Mutations in a minibinder against a universal stress protein from Bacillales

The binder covered the C-terminal strand of a universal stress protein from Bacillales, together with a neighbouring patch formed by the protein's N-terminus and nearby helices. The binder was a 77-residue miniprotein.

Target sequence: MFKKILVAIDGSEMSDKALEAALSIAKEQGAKVSLLHVGKEVVVPPYMVGEMVYISREYDIDFDEAMKKEGEELLGQAKAKAEKQGIETETIYVKGDPARQIVEQAEENGYQLIVIGSRGLSGFKELMLGSVSHKVSQLANCPVLIVK

Starting binder sequence: QKSSKKFIFILDLDDDSKNSFTLKAEKDGKKATFEYSDGKYKVTLDGKTVTVEIKSKSLGDLVAKLSGDNLFDLIFN

All structures and changes in binding described here were predicted computationally, and none was observed in an experiment.

In the starting model, the binder's first strand paired with the target strand, with Phe7, Phe9 and Leu11 making backbone hydrogen bonds to the target's Val144, Ile146 and Lys148. The binder's helix, from Leu59 to Ser67, lay against the target's Ile25, Glu28, Phe2 and Pro143. Each mutant was made from, and compared with, the best design up to that point, called the reference. All mutations were in the binder.

The F34V and G60K mutant came out far behind the starting design in the prediction. It could not be placed on the target with confidence. Phe34, in the binder's third strand, had made no lasting target contact, whereas the backbone of Gly60 had hydrogen-bonded to the target's Glu28. Lysine may have crowded this close approach, or the smaller valine may have unsettled the binder's fold.

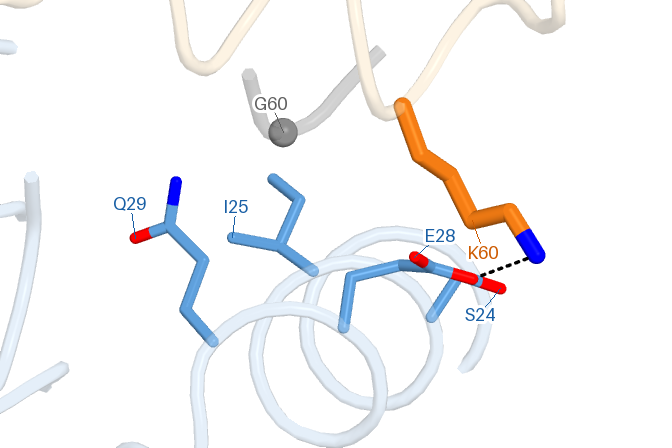
G60K near the target's Ser24, Ile25, Glu28 and Gln29, with the old side chain in gray, the new one in orange and target residues in blue. The close-ups each come from a single predicted structure, whose polar contacts are dashed; the discussion ignores those that don't recur across predictions.

L11D with A64S also fell far behind in the prediction, leaving no reliable model of the complex. The binder's Leu11 had rested on the target's Val147, and its Ala64 on the target's Phe2. Both mutations put polar groups against hydrophobic partners, and shielding the charge of aspartate from water would be especially costly.

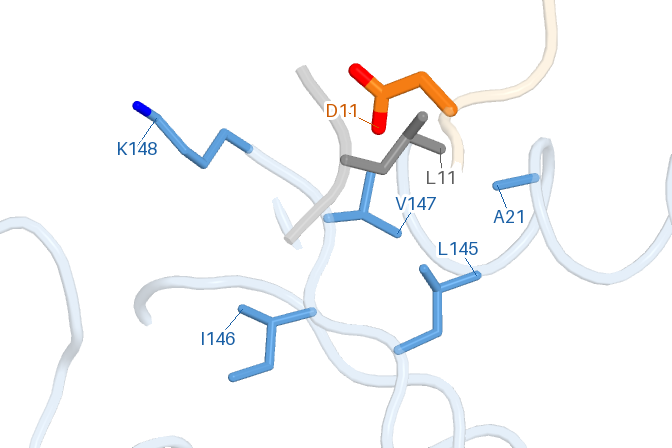
L11D, overlaid on the earlier design's pose, near the target's Ala21 and Leu145 to Lys148.

Combining G60K with D61V put the binder far behind in the prediction, with its position uncertain. Asp61, in the binder's helix, had only grazed the target's Glu28 and Gln29. Lysine at position 60 had now failed with different companions, suggesting that a possible attraction to Glu28 did not make up for its bulk.

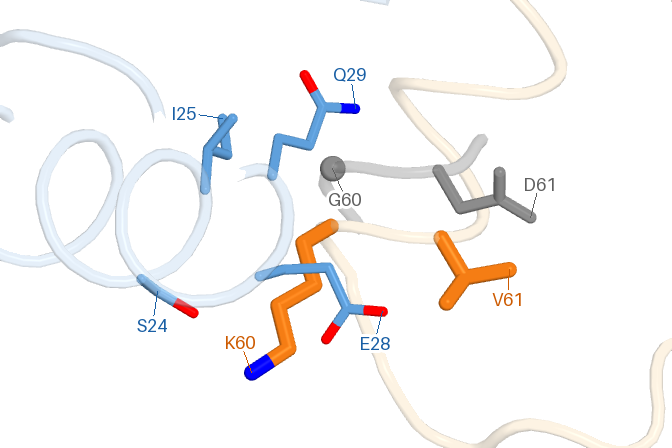
G60K and D61V beside the target's Ser24, Ile25, Glu28 and Gln29.

For K6E with F9L, the prediction placed the mutant far behind the reference. No dependable pose emerged. The binder's Lys6, in the loop before the first strand, had hydrogen-bonded to the backbone of the target's Gln138, and glutamate lacks lysine's donor group. Leucine also offered less surface than Phe9 had laid on the target's Pro143 and Leu145. Either loss could have been responsible.

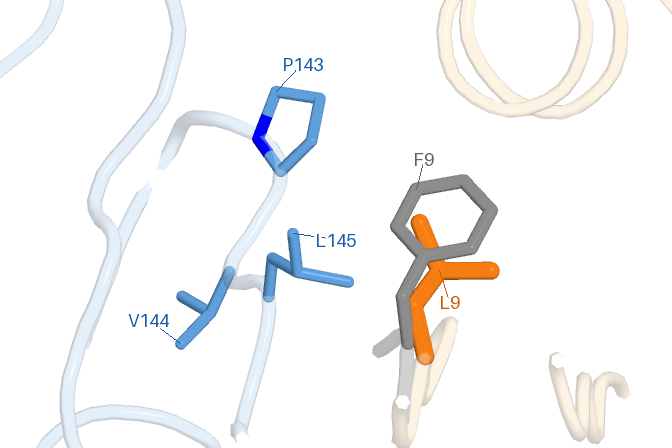
F9L beside the target's Pro143, Val144 and Leu145.

The mutant carrying I10Q and D61P came out far behind in the prediction and had no convincing placement. The binder's Ile10 had lain against the target's Lys148, whose long hydrocarbon stem suits a nonpolar neighbour. Glutamine may have weakened that packing, while proline may have disturbed the first turn of the binder's helix.

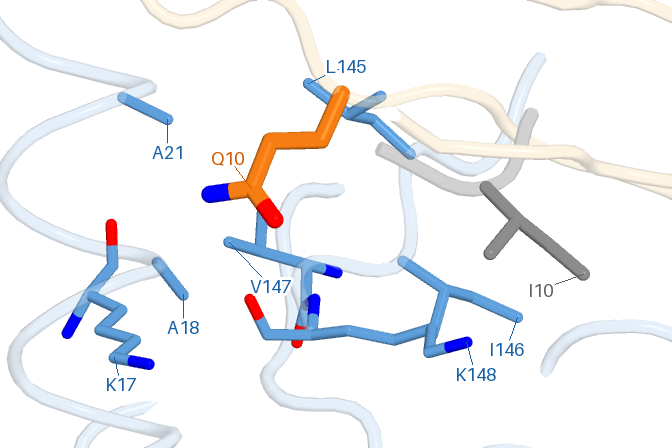
I10Q, overlaid on the earlier design's pose, near the target's Lys17, Ala18, Ala21 and Leu145 to Lys148.

F7L together with I8M came out ahead in the prediction. Leu7 kept the packing on the target's Pro143 and the backbone bond to Val144. Where Ile8 had touched the target's Ser137, the longer, flexible Met8 also reached Ile146. The binder's Lys6 gained packing on the target's Gln138 and hydrogen bonds to Asn141 and the Ala140 backbone. This end of the strand apparently sat more snugly, though neither mutation could be credited alone. Both were carried into the new reference.

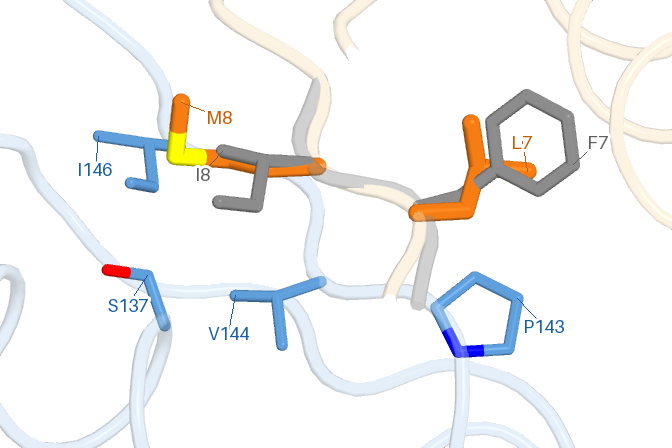
F7L and I8M with the target's Ser137, Pro143, Val144 and Ile146.

With S58T and A64V, the binder came out behind this reference in the prediction. Thr58, just before the helix, kept serine's hydrogen bond to the target's Glu28 and added packing there. Val64 touched the target's Met1 and Gln29 as well as Phe2, but the binder's Val63 lost contact with the target's Leu113. The larger, branched side chains may have nudged the helix out of place, so the added contacts brought no benefit.

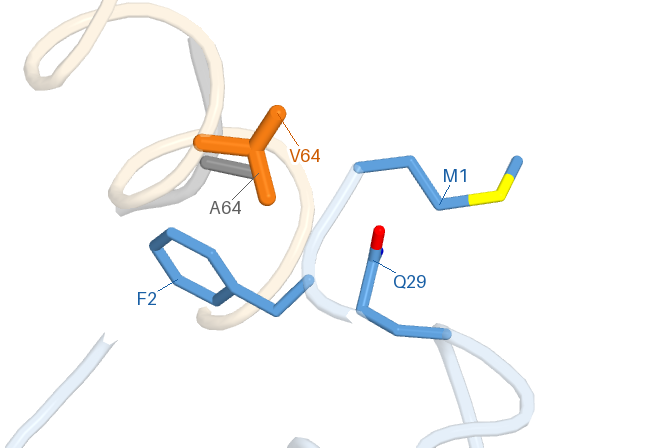
A64V beside the target's Met1, Phe2 and Gln29.

I10P and L59K left the mutant far behind in the prediction, without a trustworthy pose. Proline, replacing the isoleucine that met the target's Lys148, probably distorted the binder's pairing strand, since its ring restricts the backbone and removes the amide hydrogen. Lysine brought a charge to where Leu59 had packed against the target's hydrophobic Ile25.

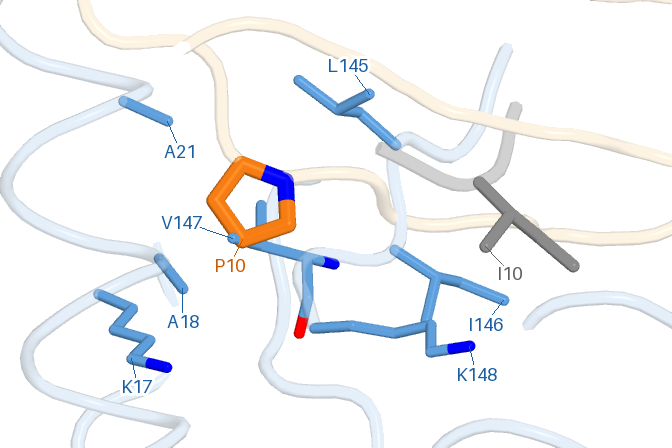
I10P, overlaid on the earlier design's pose, near the target's Lys17, Ala18, Ala21 and Leu145 to Lys148.

The glutamine pair L11Q and A64Q likewise came out far behind in the prediction. The complex could not be modelled with confidence. Polar amides had replaced the nonpolar groups facing the target's Val147 and Phe2, and at position 64 the new side chain may also have been too long.

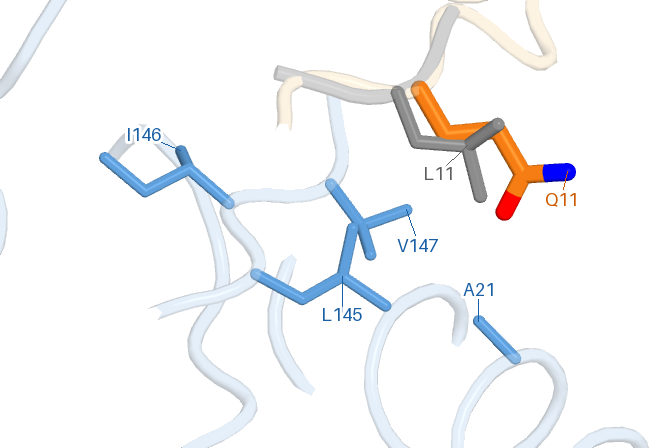
L11Q near the target's Ala21, Leu145, Ile146 and Val147.

When L11K was paired with K24H, the prediction again put the mutant far behind. Lys11 retained the backbone bonds to the target's Ile146 and Lys148 but no longer packed on Val147. Position 24, in the binder's second strand, had no persistent target contact before or after. The likelier cause was therefore a charge in hydrophobic surroundings, for which intact strand pairing evidently did not compensate.

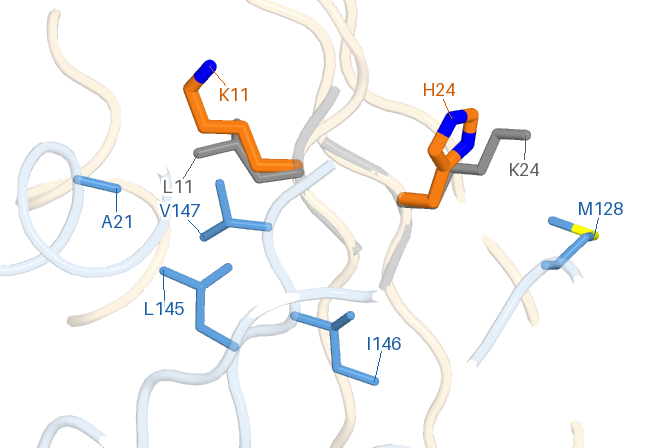
L11K and K24H with the target's Ala21, Met128, Leu145, Ile146 and Val147.

L11Q combined with G60Y trailed far behind in the prediction, and its binding mode was unresolved. Glutamine again replaced the leucine facing the target's Val147, while a large ring was added where Gly60 had approached the target's Glu28. Both positions had featured in earlier losses, so the blame could not be divided.

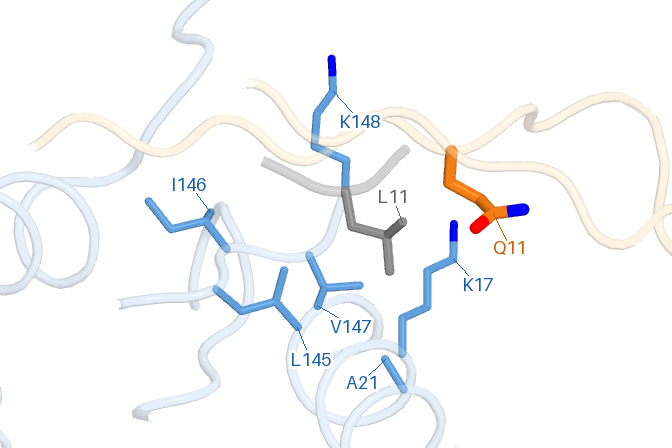
L11Q, overlaid on the earlier design's pose, near the target's Lys17, Ala21 and Leu145 to Lys148.

M8I with L11F came out about level with the reference in the prediction and was not kept. Phe11 preserved the backbone pairing and packed on the target's Ala21 instead of Val147, suggesting that this site accepted a larger residue if it was hydrophobic. Ile8 touched both Ser137 and Ile146 of the target, so that reach was not unique to methionine. The binder's Asp12 gained packing on the target's Lys148, and Leu13 and Asp14 met the target's Lys17, the latter through a salt bridge. Lys6, however, stopped packing on the target's Gln138.

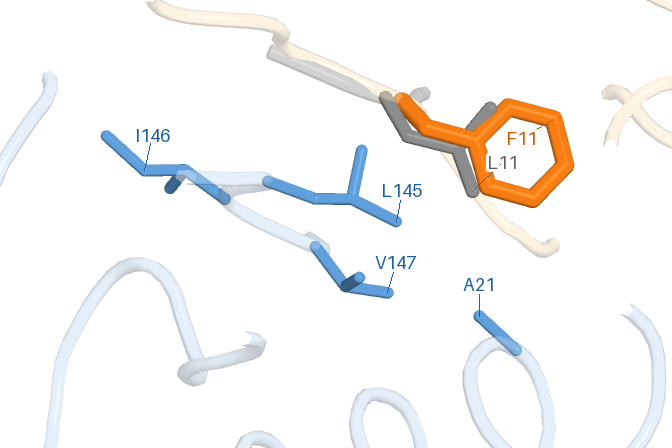
L11F near the target's Ala21, Leu145, Ile146 and Val147.

The K6L and D61N mutant came out far behind in the prediction. Leu6 only brushed the target's Asn141, giving up lysine's packing on Gln138 and its hydrogen bonds to Ala140 and Asn141. The neighbouring Leu7 also slipped off the target's Pro143. Asn61 gained a hydrogen bond to the target's Gln29, which apparently could not offset the loosening at the start of the strand.

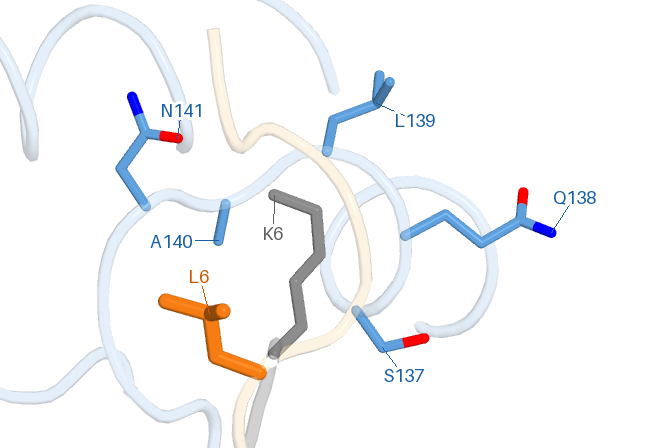
K6L beside the target's Ser137, Gln138, Leu139, Ala140 and Asn141.

L7F and V63F together fell far behind in the prediction, yielding no credible complex. Phenylalanine at position 7 had packed on the target's Pro143 in the starting design, so suspicion fell mainly on V63F. The binder's Val63 had fitted against the target's Phe2 and Leu113, where an aromatic ring may have lacked room.

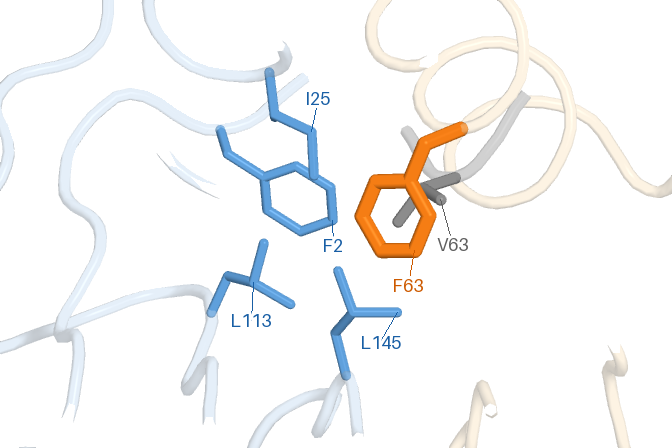
V63F among the target's Phe2, Ile25, Leu113 and Leu145.

F9M with I10M came out neither ahead nor behind in the prediction, and the reference was retained. Met9 kept the backbone bonds and the packing on the target's Leu145, while Met10 reached the target's Leu129 in addition to Lys148. The binder's Asp12 and Ser67 picked up the target's Lys148 and Pro143, respectively, but Lys6 traded its bonds to Ala140 and Asn141 for bonding to the Gln138 backbone. Flexible, nonpolar methionine seemed an adequate substitute at both positions.

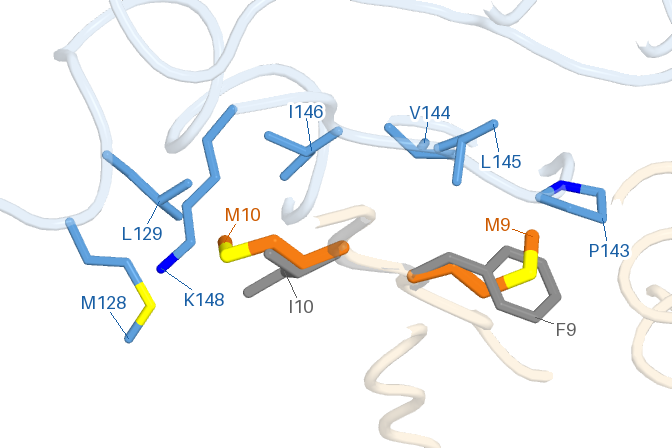
F9M and I10M with the target's Met128, Leu129, Pro143 to Ile146 and Lys148.

The prediction put M8E with D12F far behind, and gave no firm placement for the binder. Glutamate brought a charge to where Met8 had packed on the target's Ser137 and Ile146. Asp12 had only skimmed the target's Lys148, but its replacement may have removed a favourable electrostatic attraction.

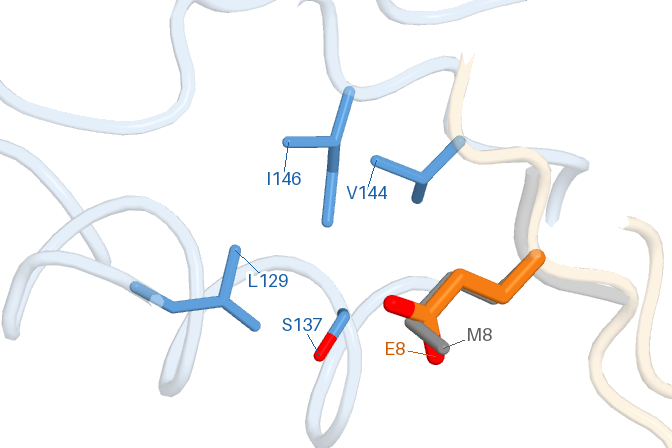
M8E near the target's Leu129, Ser137, Val144 and Ile146.

F9I paired with S58K came out far behind in the prediction. Ile9 preserved the backbone bonds and still touched the target's Leu145. Lys58 lay against the target's Glu28 but lost serine's hydrogen bond to it. Meanwhile the binder's Leu59 backbone, Asp61 and Lys6 gained hydrogen bonds to the target's Glu28, Gln29 and Gln138 backbone, respectively. These contacts did not readily explain so large a drop.

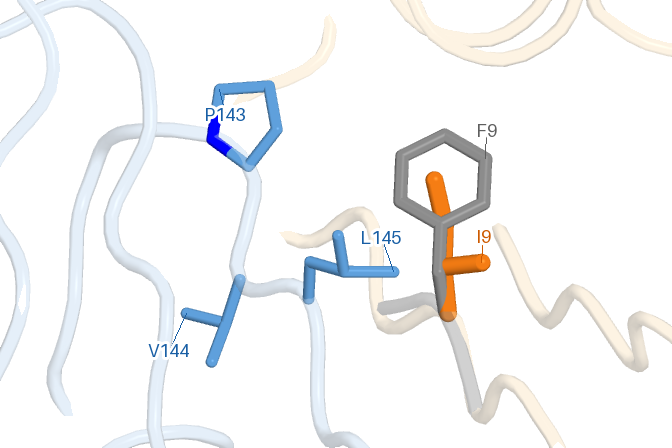
F9I beside the target's Pro143, Val144 and Leu145.

With L7A and K24R, the mutant came out behind in the prediction. Ala7 kept its backbone bond to the target's Val144 but no longer reached Pro143. The binder's Lys6 exchanged its previous contacts for a hydrogen bond to the target's Gln138 backbone. Arg24 also brought its positive charge close to the target's Lys148, so both lost packing and repulsion may have contributed.

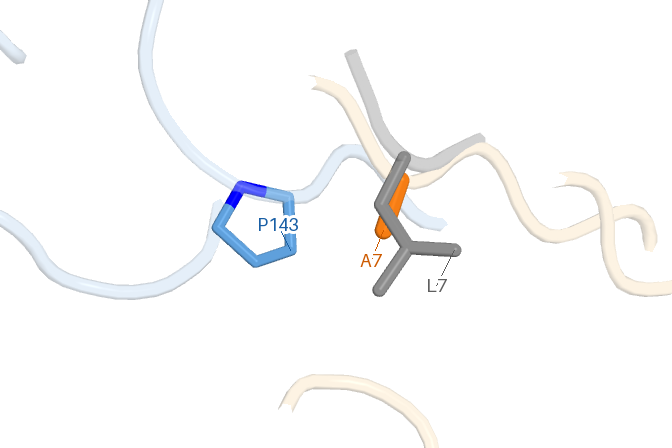
L7A next to the target's Pro143.

L7F combined with L59Y came out ahead in the prediction and became the reference. Phe7 made the same contacts as leucine, with the target's Pro143 and Val144. Tyr59 kept the packing on the target's Ile25 and extended it to Ala21, plausibly covering more of that helix's nonpolar face. The gain came even though the binder's Leu11, Gly60 and Val63 lost their contacts with the target's Val147, Glu28 and Leu113, respectively. Tyrosine was the likelier contributor, but was not tested alone.

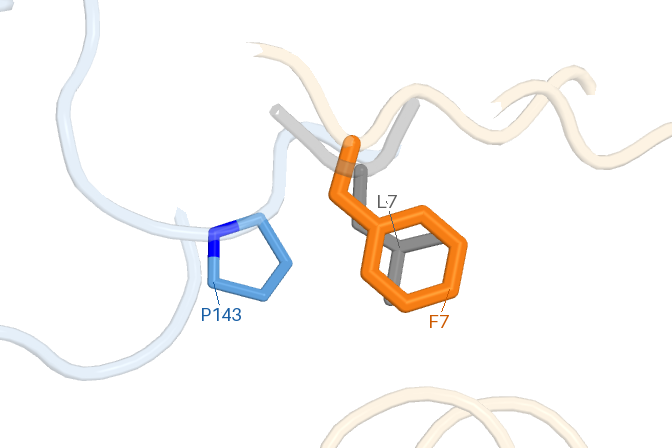
L7F next to the target's Pro143.

This mutant was the best design overall and came out far ahead of the starting binder in the prediction, with a confidently modelled interface. Because position 7 had returned to phenylalanine, it differed from the start only by I8M and L59Y.

Final binder sequence: QKSSKKFMFILDLDDDSKNSFTLKAEKDGKKATFEYSDGKYKVTLDGKTVTVEIKSKSYGDLVAKLSGDNLFDLIFN

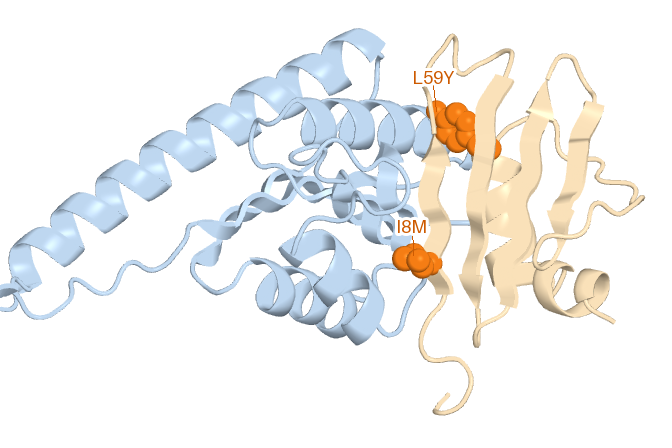
The final complex, with the target in pale blue, the binder in pale orange and side chains that differ from the start as orange spheres.

Taken together, the predictions favoured a binder strand paired with the target from Val144 to Lys148 and carrying nonpolar side chains at positions 7 to 11. Suitable residues were phenylalanine or leucine at 7 against the target's Pro143, methionine or isoleucine at 8 against Ser137 and Ile146, phenylalanine or methionine at 9 against Leu145, isoleucine or methionine at 10 against Lys148, and leucine or phenylalanine at 11 near Val147 and Ala21. Lysine was preferred at 6, beside the target's Gln138. Along the binder's helix, the predictions favoured Ser58 bonding to the target's Glu28, tyrosine at 59 over Ala21 and Ile25, glycine at 60, and the compact Val63 and Ala64 against Phe2. Because mutations were made in pairs, these individual preferences remained inferences. The predictions argued against polar or charged residues at 8, 10 and 11, proline in the pairing strand, alanine at 7, lysine at 58 or 59, and added bulk at 60, 63 and 64.